Scientist: The target is an archaeal thymidylate synthase, with this sequence: MKISIVTDGPYGERAYATIKEEFDCDYIVMDAPTSTFMDEIDLPPETLAQLEKADIVITYTLHPDLTLDLVDALHDKVEWIIVGAWRGDGFKNQLESYGNVTCPENMCDLSENGNPVFDKFVSKFGRPIVRVNCQGAKVVEVKVLRCSPCGSTKFVAEEMVGEPKETLPVRAGLRIQHYPCRAPKMRLFADDECKKELAANFHKKAFEDALKKDNNNN

The starting minibinder is: GRSRRVEYLIYLYLSYAIHELEELAFRGDYELAERKIKEYIKEFKEMGLFTEEELKEIKEEFEKEYL

Every structure and binding outcome here comes from computation rather than experiment.

The first round combines Y8L, F26Y and E57K. In the binder's first helix, Tyr8 touches target Pro64, and Phe26 meets target Phe155, Tyr179 and Pro180. Glu57, in its third helix, has no steady partner. Should we expect an improvement?

Colleague: No, expect no meaningful change, so the starting design remains the parent. Leu8 adds target His63, Tyr26 adds target His178, and Lys57 grazes the target, with no apparent net benefit.

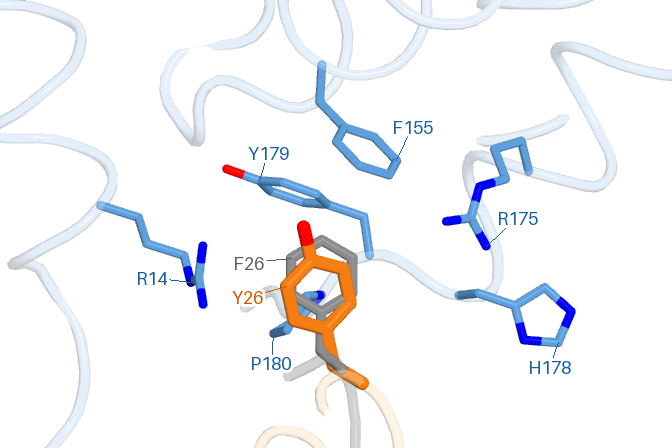
F26Y is shown near target Phe155, Tyr179 and Pro180, with the old side chain gray, the new one orange and target residues blue. The close-ups each come from a single predicted structure, whose polar contacts are dashed; the description keeps to bonds found in a majority of the models.

Scientist: Is the binder improved by Y8F alone, changing the ring that rests on target Pro64?

Colleague: It appears not; predicted binding hardly changes, and the parent stays. Phe8 still meets Pro64, suggesting the hydroxyl contributes little here.

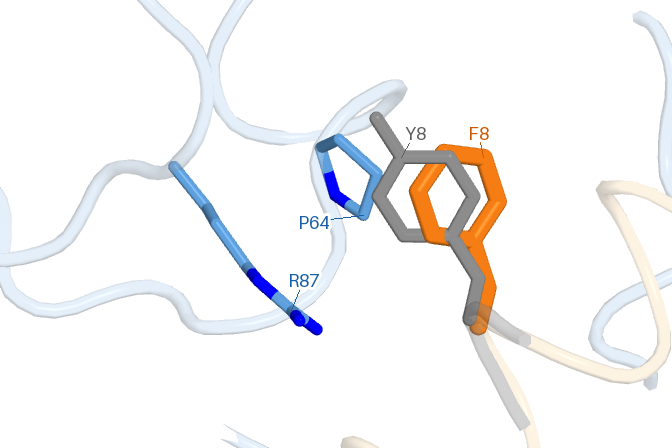
Y8F is shown with target Pro64 and Arg87.

Scientist: Binder Glu22 touches target Pro180 and forms a salt bridge with target Lys196. What would you expect E22D to do to binding?

Colleague: Probably nothing, according to the prediction, so Glu22 stays. Aspartate preserves both interactions, apparently still reaching the lysine despite being one carbon shorter.

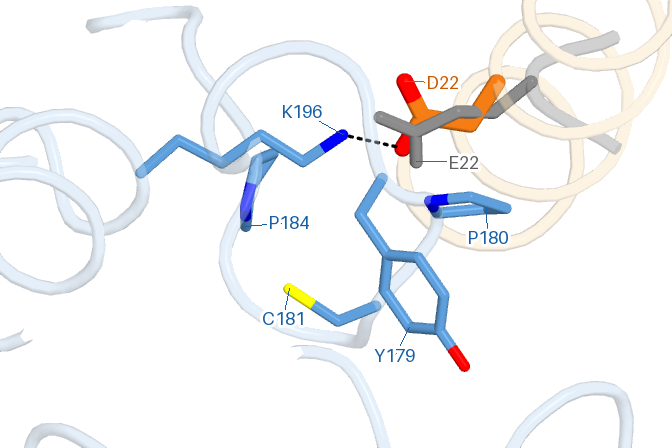
E22D is shown with target Pro180 and Lys196.

Scientist: Binder Leu12, in the first helix, lies against target Leu62. Which way does L12Y shift affinity?

Colleague: Upward; predicted affinity rises, and this becomes the parent. Tyr12 reaches target Ala32 and Thr34, while binder Tyr11 picks up target Leu62. The larger, flat side chain probably covers loop surface that leucine misses.

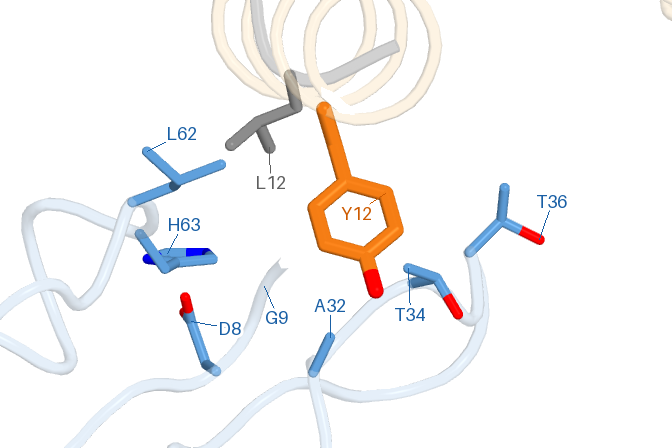
L12Y is shown with target Ala32, Thr34 and Leu62.

Scientist: Binder Arg5 now hydrogen-bonds to the backbone of target Met38, Ile10 has no steady contact, and Tyr12 sits on target Ala32 and Thr34. Does combining R5F, I10M and Y12Q improve on the parent?

Colleague: No, it is a predicted step backward and is dropped. Phe5 meets target Thr36 and Met10 meets target Phe189, but Gln12 finds no lasting partner. Losing the tyrosine ring or the arginine's hydrogen bond could be responsible; this round cannot separate the mutations.

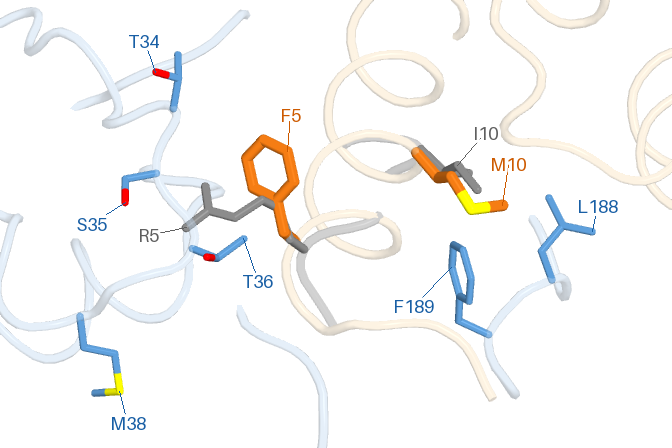
R5F and I10M are shown with target Thr36, Met38 and Phe189.

Scientist: The parent's Phe26 nestles among target Phe155, His178, Tyr179 and Pro180. If we introduce F26I, should the binder improve?

Colleague: No, expect a steep decline, so Phe26 stays. The variant cannot be placed reliably on the target. Isoleucine is also hydrophobic, so I infer that this patch of rings needs a broad aromatic face, which a branched side chain lacks.

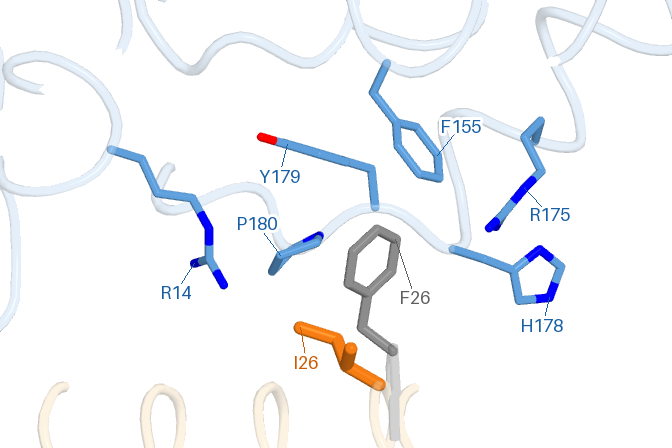
F26I is shown with target Phe155, His178, Tyr179 and Pro180.

Scientist: In the binder's third helix, Phe62 leans on target Met186. Does F62M help?

Colleague: It appears not; modelled binding is about the same, and the parent stands. Met62 only brushes Met186, while the first helix gains contacts. Either those compensate or the ring's contact matters little.

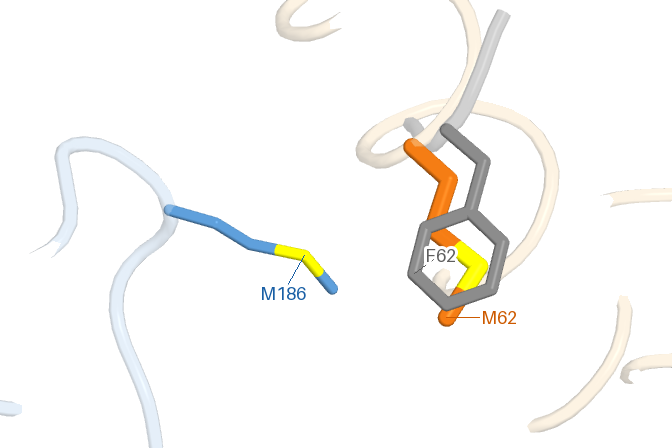
F62M is shown with target Met186.

Scientist: Binder His19 touches target Pro10, Phe26 occupies the patch around target Tyr179, and Phe62 meets target Met186. What would you expect from H19R, F26E and F62G together?

Colleague: Probably much weaker binding, and the set is discarded. No trustworthy bound arrangement is predicted. Putting a charge in the aromatic patch is a plausible cause, though Arg19 may contribute, and glycine can destabilize a helix.

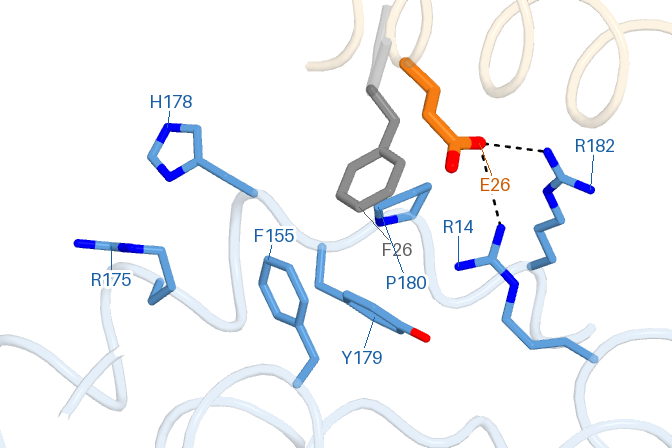
F26E is shown with target Phe155, His178, Tyr179 and Pro180.

Scientist: Binder Tyr13 skims target Thr34, Ser15 touches the target's Tyr11, and Phe26 sits in its aromatic patch. Which way do Y13F, S15T and F26K together move affinity?

Colleague: Downward; predicted affinity drops sharply, so none is kept. Phe13 meets target Thr34 and Thr36, and Thr15 meets target Tyr11 and Leu62, but Lys26 has no stable contact. The binder shifts, and its Tyr12 leaves target Ala32 and Thr34. Given the F26I result, losing Phe26 is the likeliest cause, although it isn't isolated here.

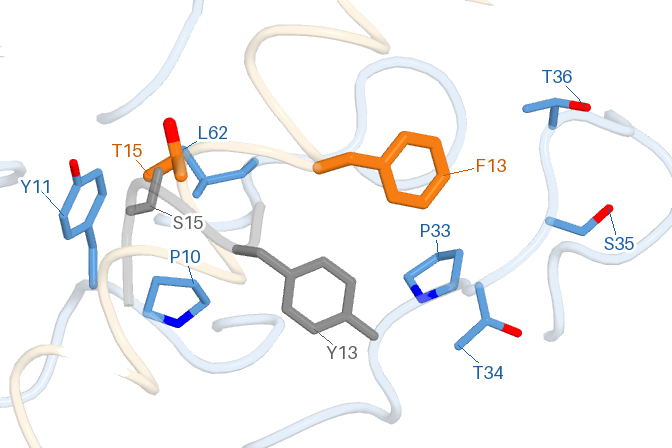
S15T and Y13F are shown with target Tyr11, Thr34, Thr36 and Leu62.

Scientist: In the parent carrying L12Y, Tyr8 touches target His63. Is Y8F predicted to be an improvement in this setting?

Colleague: Yes, an improvement, and it is carried forward. Phe8 spans target Leu62, His63 and Pro64. Binder Tyr11 gains a hydrogen bond to target Arg182, and binder Tyr12 gains one to the backbone of target Asp8. Since the same mutation is neutral in the starting design, Tyr12 probably alters how the neighboring ring settles.

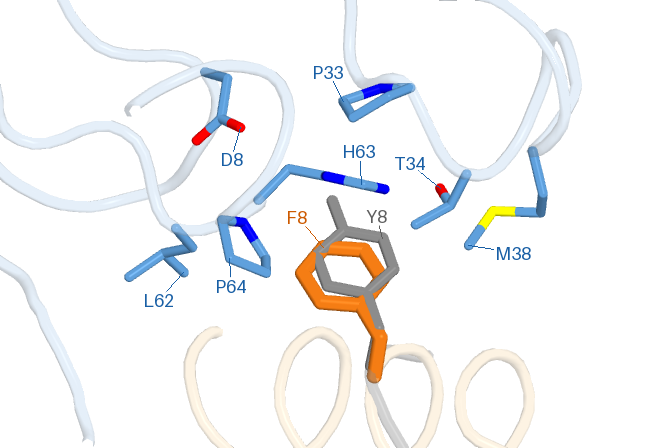
Y8F is shown with target Leu62, His63 and Pro64.

Scientist: With binder Phe8 across target Leu62, His63 and Pro64, should we expect F8T to improve things?

Colleague: No, expect a decline; the parent keeps Phe8. Thr8 reaches only Pro64, and binder Tyr11 loses its hydrogen bond to target Arg182. Threonine seems too small and polar to cover this stretch.

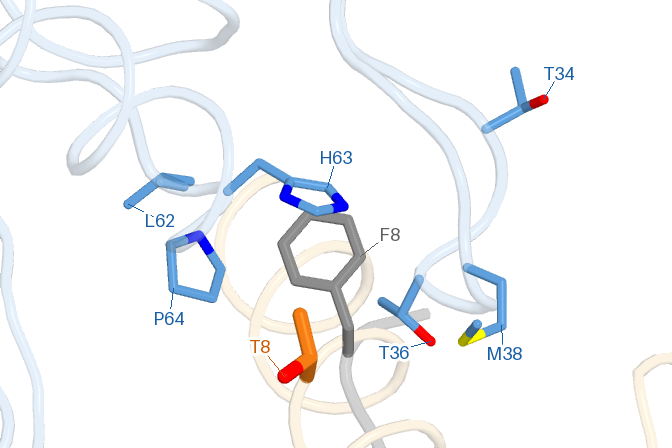
F8T is shown with target Leu62, His63 and Pro64.

Scientist: Along the binder's first helix, Leu14 touches target Phe189, Tyr16 covers target Gly9 and Pro10, and Ala25 has no regular partner. Is the binder improved by L14V, Y16W and A25F together?

Colleague: It appears so; predicted binding improves, and all three enter the parent. Val14 and Trp16 keep their predecessors' partners, while Phe25 reaches target His178. Binder Glu60 gains a salt bridge to target Arg187, and Glu61 hydrogen-bonds to that arginine's backbone, though binder Glu65 loses its salt bridge to target Lys185. Extra aromatic surface may help, but no single mutation can take the credit.

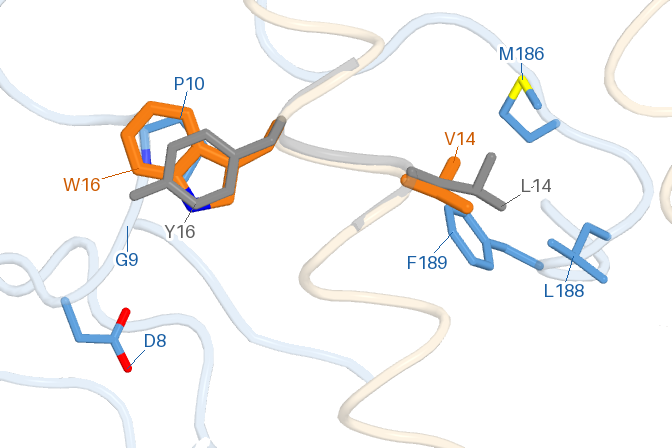
Y16W and L14V are shown with target Gly9, Pro10 and Phe189.

Scientist: Binder Val14 rests on target Phe189. What, if anything, would V14Y do to binding strength?

Colleague: Probably nothing; the prediction is about level, so valine stays. Tyr14 touches target Met186, Leu188 and Phe189 and hydrogen-bonds to the Arg187 backbone. However, binder Glu61 loses its salt bridge to that arginine, and other contacts rearrange, so gains and losses may cancel.

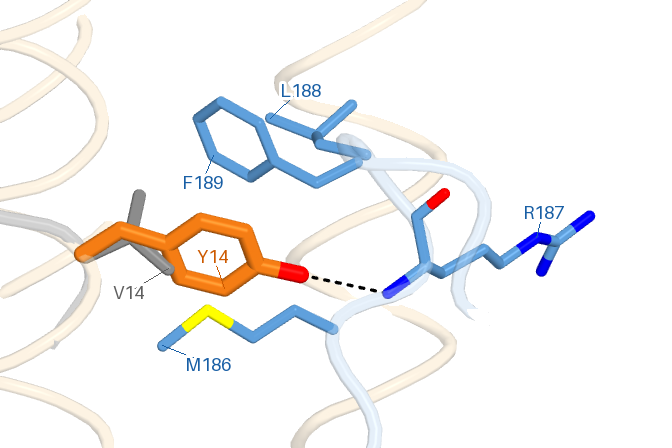
V14Y is shown with target Met186, Arg187, Leu188 and Phe189.

Scientist: Binder Tyr12 lies on target Ala32 and Thr34 and hydrogen-bonds to the backbone of target Asp8. In which direction does Y12F shift affinity?

Colleague: Neither; predicted affinity is essentially unchanged, and tyrosine remains. Phe12 loses the hydrogen bond but keeps Ala32 and Thr34 and adds target Gly9 and Leu62. The ring seems to matter more than its hydroxyl.

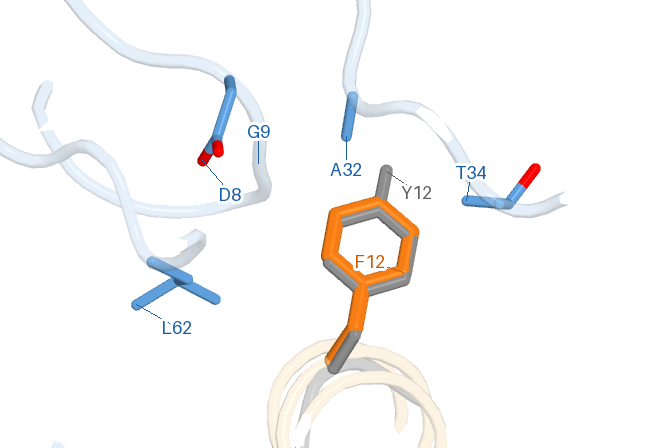
Y12F is shown with target Asp8, Gly9, Ala32, Thr34 and Leu62.

Scientist: Is Y12H, replacing that same tyrosine beside target Asp8, Ala32 and Thr34, predicted to improve on the parent?

Colleague: No, it is a step backward and is set aside. His12 only grazes Asp8 and Ala32. Binder Ile18 also loses target Pro184 and Met186, and binder Glu60 loses its salt bridge. A smaller, more polar ring probably fills this site less well than tyrosine or phenylalanine.

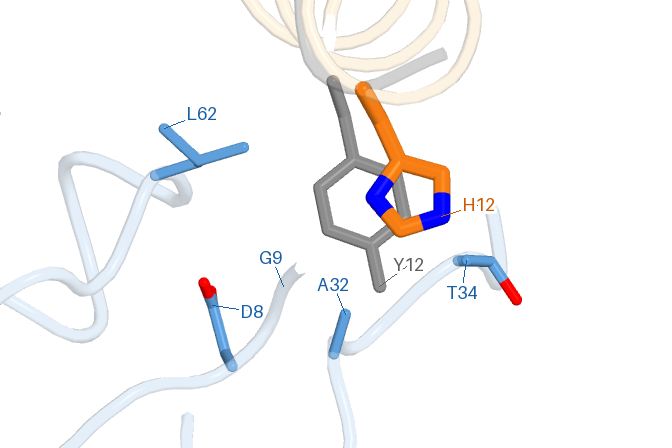
Y12H is shown with target Asp8, Ala32 and Thr34.

Scientist: Which design comes out best overall?

Colleague: The one carrying Y8F, L12Y, L14V, Y16W and A25F, which has a confidently modelled interface and is predicted to be far better than the start: GRSRRVEFLIYYYVSWAIHELEELFFRGDYELAERKIKEYIKEFKEMGLFTEEELKEIKEEFEKEYL

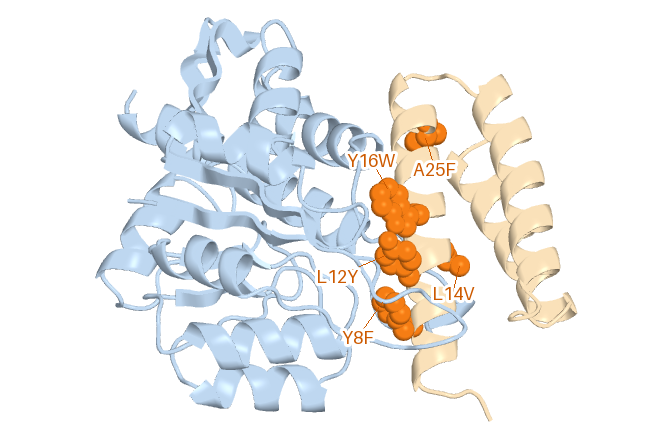
The final complex is shown with the target pale blue, the binder pale orange and side chains that differ from the start as orange spheres.

Scientist: So what does this target want from a binder?

Colleague: The predictions favor a first helix that lays aromatic side chains against a surface made largely of loops. The clearest preference is at binder position 26, facing target Phe155, Tyr179 and Pro180, where phenylalanine works and tyrosine appears tolerated. Position 12 favors tyrosine or phenylalanine against target Ala32 and Thr34. With Tyr12 present, position 8 favors phenylalanine beside target Leu62 and His63. Binder Val14, Trp16 and Phe25 are supported only as a group.

Around these, acidic binder residues meet the target's positive charges: Glu22 pairs with Lys196, Glu23 with Arg14, and Glu60 and Glu61 with Arg187. Of those positions only 22 is varied, and aspartate serves about equally well.

The predictions argue most strongly against giving up the ring at binder position 26, and also against threonine at 8 or histidine at 12. Extra contacts, such as those of Tyr14, may bring no gain when they displace existing ones.